Side-Chain Replacements in an Antibody Against a DUF6894 Protein

The target was a DUF6894 domain-containing protein from Rhizobium rosettiformans, possibly a single domain of it.

Target sequence (residues cited without a prefix): MFYFDIRTEVCTIPDVEGIFMPTADHAIREAQLAARDMVIEAIMRETAIDGTTIEVRDEAGNIVEAVPLTSVIKFGHPHSASGT

Starting antibody Fv (heavy chain H: and light chain L:, each numbered sequentially): VH: QVQLQESGPGLVKPSETLSLTCAVSGYSIINIHYSGWIRQPPGKGLEWIGSISLDGYTYYNPSLKSRVTISVDTSKNQFSLKLSSVTAADTAVYYCAGGLFFRRGGWNWGQGTLVTVSS VL: QSVLTQPPSVSAAPGQKVTISCSGSSSNIEDDPVSWYQQLPGTAPKLLIYDDNKRPSGIPDRFSGSKSGTSATLGITGLQTGDEADYYCGTRDFRFIIVFGGGTKLEIK

Predicted starting complex, target first:
């Protein structure tokens, strides 16, 4: 059983239900997918992507991974020398 | 377990505003990523009306967008629907629903309340 | 009318298996999570399946979901008379607009 807490700039919103996942790796991938969904939503709404982070927690209360929204974005190397 | 309960008038006159409230219990409303409204005309299928996300952004069914307002009152653990300028076509069972973050695509539904639009 | 297409009805005998299809498009089912709801007569819809194939707590494993391309399927095995209900698929499109199928009436004969 894993829990997916949402940490924002002002608070952490606990996941009180949890979801069964076979392994921590499955739970981390689900957190990355949820973060991707949040980023897509922010882009569609033309809103800023903030420091929101999904914290994957096990039954013992240990944080097994933290997934910032920005961590699911891959940026290419911009061509800054050629005429920005 | 999240529990959702609709309340409001069961009868609304044509051209007036339909106004419903959903009381959330078992969770704080801030633990629900999407809070939404769906309706079902008698003997017919489901129609999504709209939702409000955790951060207050609203999504509305394009066919209803000009007449719909969804809002949240976190201090009362409630969210609401206003549908303006109603006609007989707005007669339906109205459901409130909550979408949890990691139940992707899933909604937990209230009991529903029938709203009849009639003179 | 419905954005998602479901058969109007299916029927089967107790103990049998049935599948209910839900056809959509690349703008919804293909890229977005699919859910399934059971609506018993006179009651609110109940979540059976979320995220294509996952069951919430309390839903027996005789209910299953799958997705391939632009189509989703609800499977029900070991049919019981209490399974007689309307079944709806739901998803969101690329604009985060929620869409439903027209519903499928399951009759147990």
């Amino acid at each position: 059983m894993f829990y997916f807490d949402i940490r924002t700039e002002v608070c952490t919103i606990p996941d009180v239900e949890g979801i069964f996942m076979p392994t921590a790796d499955h739970a981390i991938r689900e957190a990355q997918l949820a973060a991707r969904d949040m980023v897509i939503e922010a882009i569609m709404r033309e809103t800023a992507i903030d420091g929101t982070t999904i914290e994957v927690r096990d039954e013992a209360g240990n944080i097994v991974e933290a997934v910032p929204l920005t961590s699911v974005i891959k940026f290419g190397h911009p061509h800054s020398a050629s005429g920005t | 377990q999240v529990q959702l309960q609709e309340s409001g008038p069961g009868l609304v006159k044509p051209s007036e505003t339909l106004s419903l409230t959903c009381a959330v219990s078992g969770y704080s409303i801030i633990n629900i990523h999407y809070s939404g409204w769906i309706r079902q005309p008698p003997g017919k299928g489901l129609e999504w009306i709209g939702s409000i996300s955790l951060d207050g952004y609203t999504y509305y069914n394009p066919s209803l967008k000009s007449r719909v307002t969804i809002s949240v009152d976190t201090s009362k653990n409630q969210f609401s629907l206003k549908l303006s300028s109603v006609t007989a076509a707005d007669t339906a069972v109205y459901y409130c629903a909550g979408g949890l973050f990691f139940r992707r695509g899933g909604w937990n539904w209230g009991q529903g309340t029938l709203v009849t639009v009639s003179s | 009318q419905s954005v998602l297409t479901q058969p109007p009805s299916v029927s089967a005998a107790p103990g049998q298996k049935v599948t209910i299809s839900c056809s959509g498009s690349s703008s919804n089912i293909e890229d977005d999570p699919v859910s399934w709801y059971q609506q018993l007569p006179g009651t609110a819809p109940k979540l059976l399946i979320y995220d294509d194939n996952k069951r919430p707590s309390g839903i027996p494993d005789r209910f299953s979901g799958s997705k391939s391309g632009t189509s989703a399927t609800l499977g029900i095995t070991g049919l019981q008379t209490g399974d007689e209900a309307d079944y709806y698929c739901g998803t969101r499109d690329f604009r985060f607009i929620i869409v439903f199928g027209g519903g499928t009436k399951l009759e147990i004969k």

All structures and binding effects described here were computed, and only experiment could confirm them.

The first candidate was H:Tyr57Asn + L:Tyr50Gln. H:Tyr57, in CDR-H2, packed against Arg45 on a target helix, while the framework residue L:Tyr50 grazed Ile19. Per the model, binding fell relative to the starting design, which remained the current lead. Both new residues kept those contacts, but H:Tyr34 stopped packing on Glu41, and the salt bridges from H:Asp55 to Arg45 and L:Lys54 to Glu30 disappeared. The larger rings may have helped seat their neighbors.

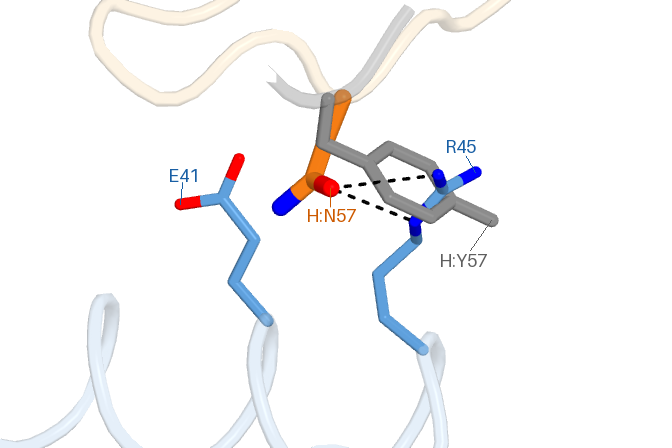
H:Tyr57Asn is shown near target Glu41 and Arg45, with the old side chain gray, the new one orange and target residues blue. Only one of the repeated predictions is pictured each time, with dashes for its possible hydrogen bonds; the discussion ignores those that don't recur across predictions.

Next came H:Tyr34Thr + H:Tyr57Met. H:Tyr34, in CDR-H1, packed against and hydrogen-bonded to Glu41, one helical turn from the Arg45 touched by H:Tyr57. The candidate was likely a far poorer binder than the current lead. It could not be placed reliably on the target. Threonine may have been too short to reach Glu41, and methionine offered Arg45 no flat ring.

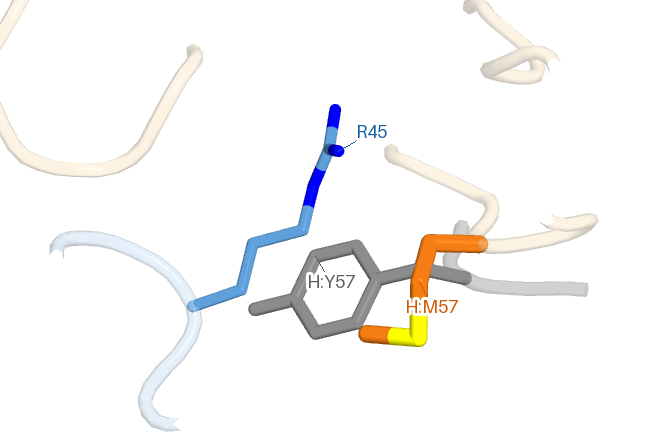
H:Tyr57Met is shown beside target Arg45.

In H:Tyr59Gln + H:Arg103Leu, the CDR-H2 tyrosine had hydrogen-bonded to Glu41 and packed on it and Met44, while the CDR-H3 arginine had formed a salt bridge with the loop residue Glu17. So edited, the antibody was predicted to bind less strongly. Its position was uncertain, although losing a positive charge beside an acidic loop was a plausible cost.

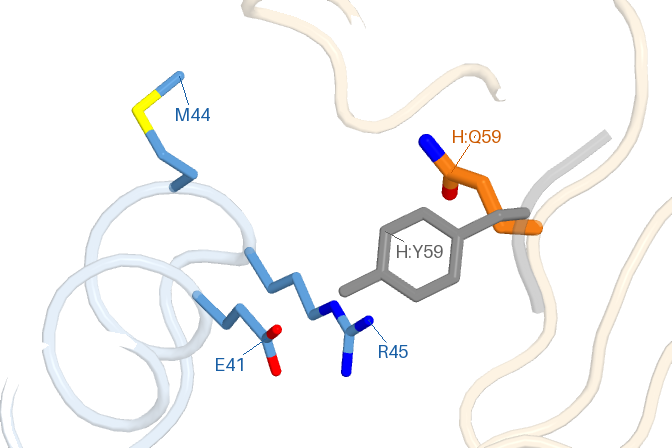
H:Tyr59Gln is shown with target Glu41, Met44 and Arg45.

H:Tyr57His + L:Phe96Leu altered the ring against Arg45 and a CDR-L3 ring lying on Ile40, Glu41 and Met44. Modelled binding dropped below that of the current lead. No dependable pose emerged; the smaller side chains perhaps covered the helix less well.

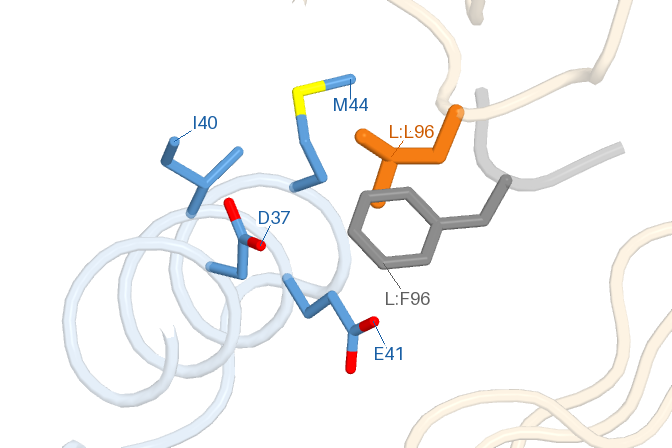
L:Phe96Leu is shown with target Asp37, Ile40, Glu41 and Met44.

H:Ile32Gln + H:Leu100Asn made two hydrophobic positions polar. H:Ile32, in CDR-H1, had no consistent target contact, and H:Leu100, in CDR-H3, only brushed Glu17. This candidate was likely a far better binder and became the current lead. The new residues touched the target no more than the old ones had, but H:Ile30 now packed on Ile13, and H:His33 on the strand residue Ile6. Direct contacts did not explain the gain, which may have come from a resettling of the loops.

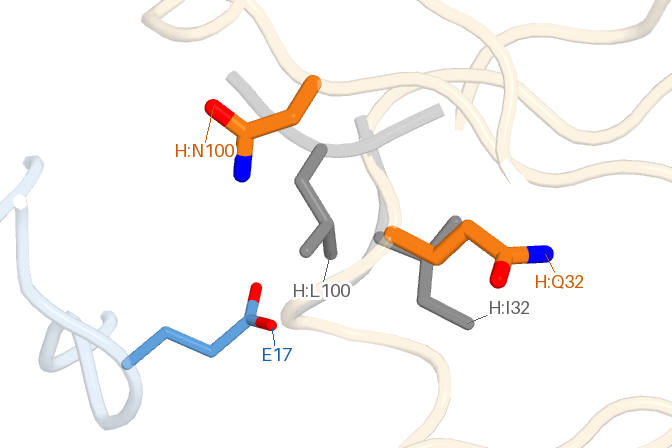
H:Leu100Asn and H:Ile32Gln are shown with target Glu17.

H:Tyr27Leu + L:Arg92Tyr replaced a CDR-H1 ring packed on Val16 and Glu17 and a CDR-L3 arginine that, in this lead, lightly touched Asp37. The edited antibody was expected to bind less strongly. H:Leu27 only skimmed its partners, and L:Tyr92 found none consistently. H:Tyr59 also lost its packing on Glu41 and Met44, and L:Phe96 on Ile40, suggesting a looser hold on the helix.

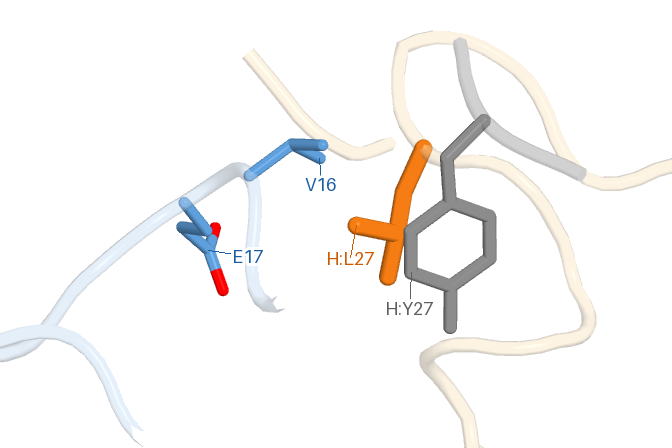
H:Tyr27Leu is shown with target Val16 and Glu17.

H:Tyr57Gln + H:Tyr59His changed both CDR-H2 tyrosines. The first packed on Arg45; the second hydrogen-bonded to Glu41 and Arg45 and packed on Glu41 and Met44. Per the model, binding fell sharply. H:Gln57 still lay against Arg45 and H:His59 still hydrogen-bonded to it, but position 59 lost Glu41 and Met44. Touching Arg45 apparently could not make up for covering less of the helix.

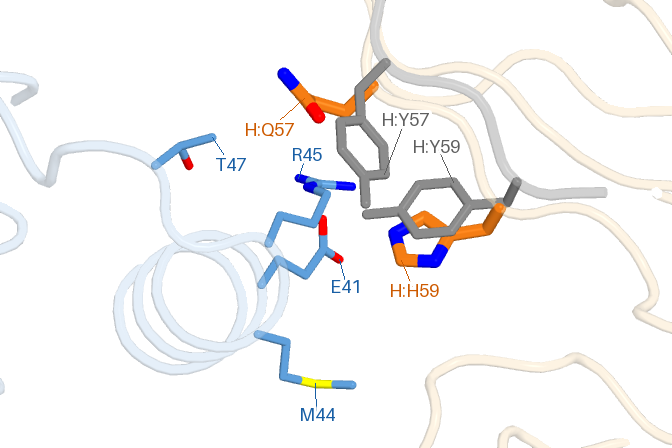
H:Tyr59His and H:Tyr57Gln are shown with target Glu41, Met44, Arg45 and Thr47.

H:Asp55Leu + H:Tyr59Lys removed a CDR-H2 salt bridge to Arg45 along with the tyrosine spanning Glu41, Met44 and Arg45. The result was likely a better binder, and it became the current lead. H:Leu55 packed on Met38, whereas H:Lys59 merely grazed Met44. Elsewhere, H:Leu54 gained packing on Ile13, H:Tyr57 on Glu41 and H:Phe102 on Ala31. Added hydrophobic contact and a positive charge near Glu41 may have outweighed the losses. The ring at position 59 was thus dispensable, at least while H:Tyr57 remained.

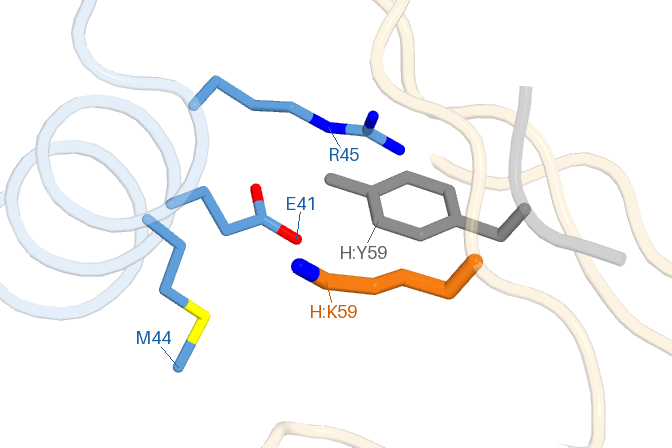
H:Tyr59Lys is shown with target Glu41, Met44 and Arg45.

H:Tyr27Ser + H:Phe101Arg exchanged the ring on Val16 and Glu17 and a CDR-H3 ring on Ile6 and Met38. With these replacements, the antibody was predicted to bind less strongly. H:Ser27 made no lasting contact. H:Arg101 kept Met38 and formed a salt bridge with Glu41 but left Ile6, and H:Asn31 lost its hydrogen bond to the Pro14 backbone. The new charge pair probably did not repay the lost nonpolar packing.

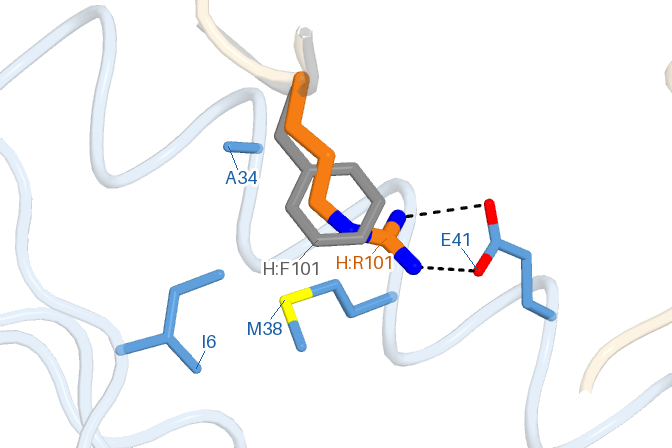
H:Phe101Arg is shown with target Ile6, Ala34, Met38 and Glu41.

H:Tyr57Asn + L:Arg92Lys followed. By now H:Tyr57 packed on Glu41, Ala42 and Arg45 and hydrogen-bonded to Thr47, while L:Arg92 formed a salt bridge with Asp37 close to the like-charged Arg36. Computed binding moved downward from the current lead. H:Asn57 retained only Arg45, L:Lys92 had no stable partner, and H:Tyr34 again lost its packing on Glu41. Asparagine seemed too small for its site, and lysine's charge alone did not reproduce arginine's contact.

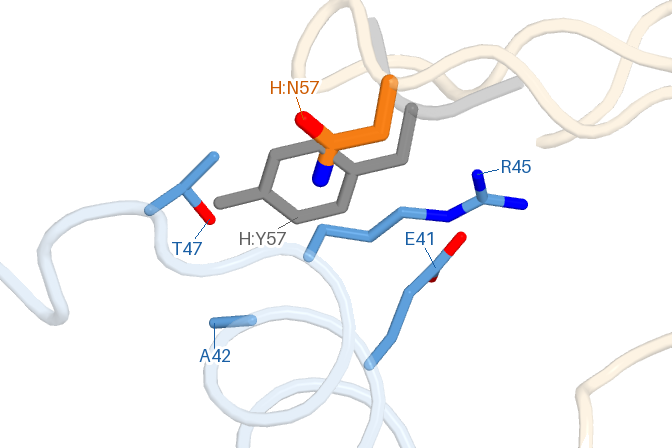
H:Tyr57Asn is shown with target Glu41, Ala42, Arg45 and Thr47.

H:Phe102Leu + L:Phe96Trp made one side chain smaller and another larger. H:Phe102, in CDR-H3, sat between the strand residues Phe4 and Ile54 and the helix residues Ala31 and Ala34; L:Phe96 lay along Asp37, Ile40, Glu41 and Met44. The candidate was likely a much poorer binder. The model found no convincing pose. Leucine may have underfilled the hydrophobic pocket, or tryptophan may have crowded the helix.

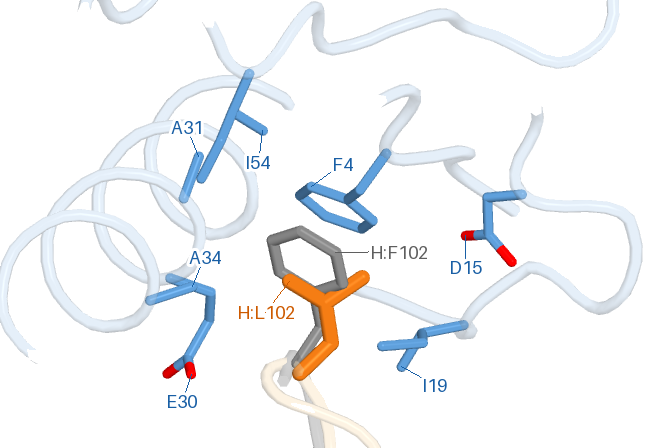
H:Phe102Leu is shown with target Phe4, Asp15, Ile19, Glu30, Ala31, Ala34 and Ile54.

In H:Arg103Met + L:Arg92Tyr, the heavy-chain arginine had been packing on Ile19 and the light-chain arginine pairing with Asp37. The edited antibody was expected to bind far less strongly. Its placement was unreliable, so the cause was unclear, but removing two positive charges may have ill suited a site rich in acidic residues.

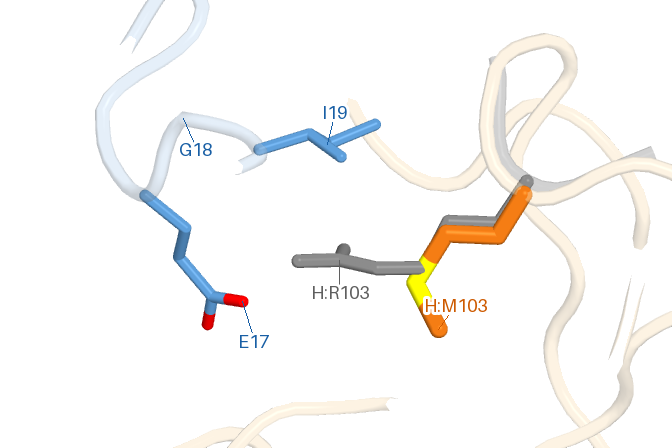
H:Arg103Met is shown with target Glu17, Gly18 and Ile19.

L:Arg92Ile + L:Phe94Gly changed two CDR-L3 residues, the partner of Asp37 and a ring in slight contact with Met44. Per the model, binding fell steeply. Again there was no trustworthy pose. Isoleucine could not form the salt bridge, and glycine may have made the loop too flexible.

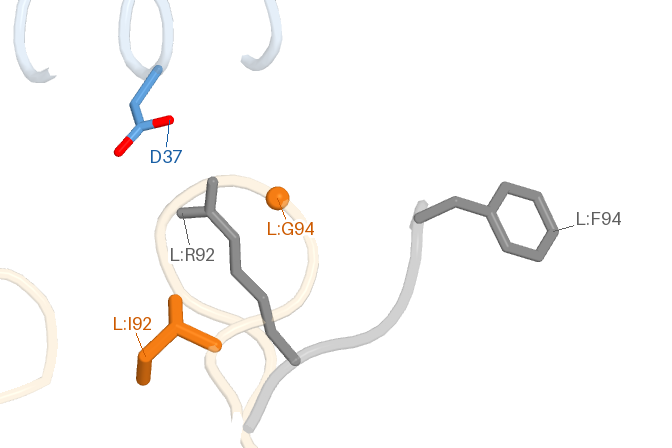
L:Arg92Ile and L:Phe94Gly are shown near target Asp37, with the variant laid onto the earlier design's pose.

H:Thr58Asp + H:Phe101Ile involved a CDR-H2 threonine that hydrogen-bonded to Arg45 through both backbone and side chain, and the ring on Ile6 and Met38. This was likely a better binder, and it became the current lead. H:Asp58 kept the backbone bond and added a salt bridge to Arg45, while H:Ile101 packed on Ala34 and Met38. Charge pairing and a compact nonpolar fit may both have helped, even though H:Tyr27 lost its packing on Glu17 and H:Tyr34 lost its hold on Glu41.

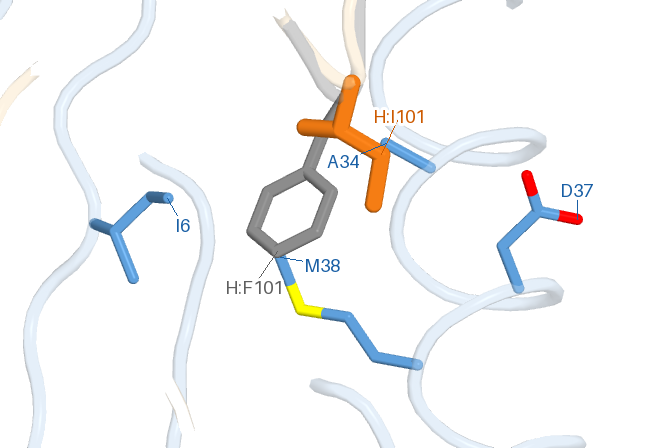
H:Phe101Ile is shown with target Ile6, Ala34, Asp37 and Met38.

H:His33Arg + H:Arg103Glu replaced the CDR-H1 histidine on Ile6 and an arginine that now packed on Ile19 and hydrogen-bonded to the Gly18 backbone. So changed, the antibody was predicted to bind far less strongly. It could not be positioned with confidence. A long, charged side chain may have fitted poorly against Ile6, and glutamate could have been repelled by Glu17.

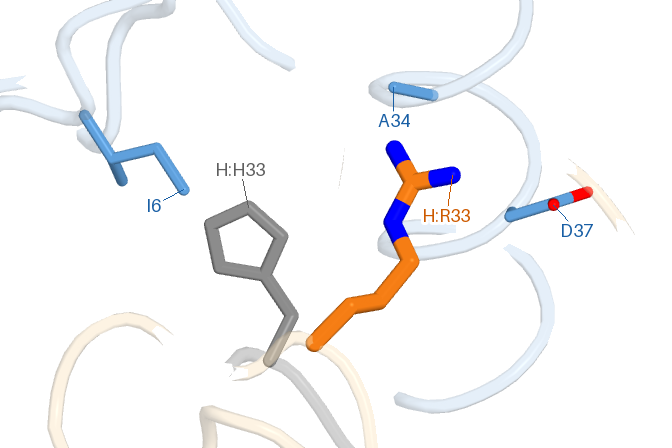
H:His33Arg is shown with target Ile6, Ala34 and Asp37, with the variant laid onto the earlier design's pose.

H:Ser53Asn + H:Arg104Lys altered a CDR-H2 serine at the edge of Glu41 and a CDR-H3 arginine lying against Leu33. Modelled binding declined relative to the current lead. H:Asn53 hydrogen-bonded to Glu41, H:Lys104 traded Leu33 for a salt bridge with Glu30, and H:Tyr34 regained Glu41. However, H:Leu54 moved from Ile13 to Ile6, H:Tyr57 lost its bond to Thr47, and H:Asp58 lost its backbone bond to Arg45. The new polar contacts apparently came at the price of displacing CDR-H2.

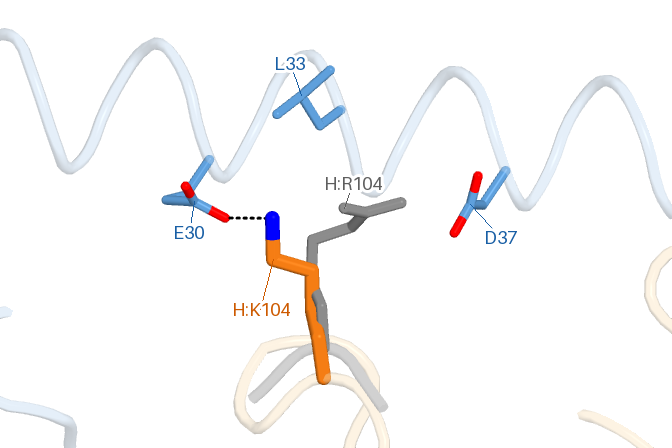
H:Arg104Lys is shown with target Glu30, Leu33 and Asp37.

The best design overall therefore carried H:Ile32Gln + H:Asp55Leu + H:Thr58Asp + H:Tyr59Lys + H:Leu100Asn + H:Phe101Ile. It was predicted to bind far better than the starting design, with a confidently modelled interface in which H:Lys59 formed a salt bridge with Glu41. Because replacements were made in pairs, none could be credited alone.

Final sequence: VH: QVQLQESGPGLVKPSETLSLTCAVSGYSIINQHYSGWIRQPPGKGLEWIGSISLLGYDKYNPSLKSRVTISVDTSKNQFSLKLSSVTAADTAVYYCAGGNIFRRGGWNWGQGTLVTVSS VL: QSVLTQPPSVSAAPGQKVTISCSGSSSNIEDDPVSWYQQLPGTAPKLLIYDDNKRPSGIPDRFSGSKSGTSATLGITGLQTGDEADYYCGTRDFRFIIVFGGGTKLEIK

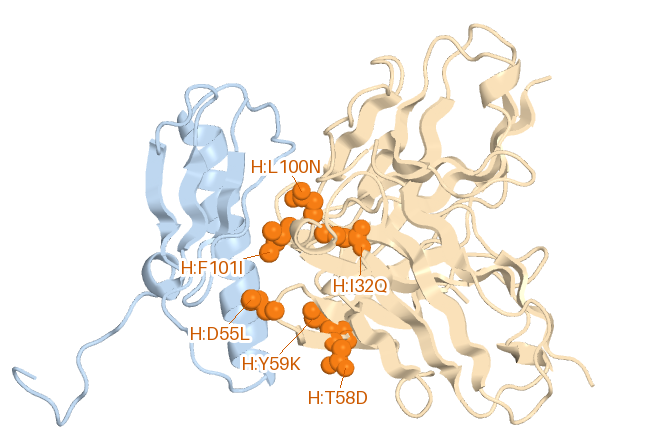
The whole final complex is shown with the target pale blue, the binder pale orange and side chains that differ from the start as orange spheres.

The predictions favored a hydrophobic center between the target's strands and helix. H:Phe102 filled the pocket formed by Phe4, Ile6, Ala31, Ala34 and Ile54, and a nonpolar residue at H:101 covered Ala34 and Met38. Beside them, H:His33 covered Ile6, while H:Ile30 and H:Leu54 met Ile13. Along the helix, the preferred residues were tyrosine at H:57 against Glu41, Ala42 and Arg45, and phenylalanine at L:96 against Asp37, Ile40 and Glu41.

Around this center, the models favored complementary charges: H:Asp58 for Arg45, H:Lys59 for Glu41, L:Arg92 for Asp37 and L:Lys54 for Glu30, with H:Arg103 against the loop at Gly18 and Ile19. Polar residues suited H:32 and H:100, which had little direct contact, and leucine was accommodated at H:55. Changes to avoid, as far as paired replacements could show, were replacing H:Tyr57, H:Arg103 or L:Arg92, resizing the rings at H:102 and L:96, shortening H:Tyr27, putting arginine at H:33 or H:101, and adding polar contacts at the expense of established packing.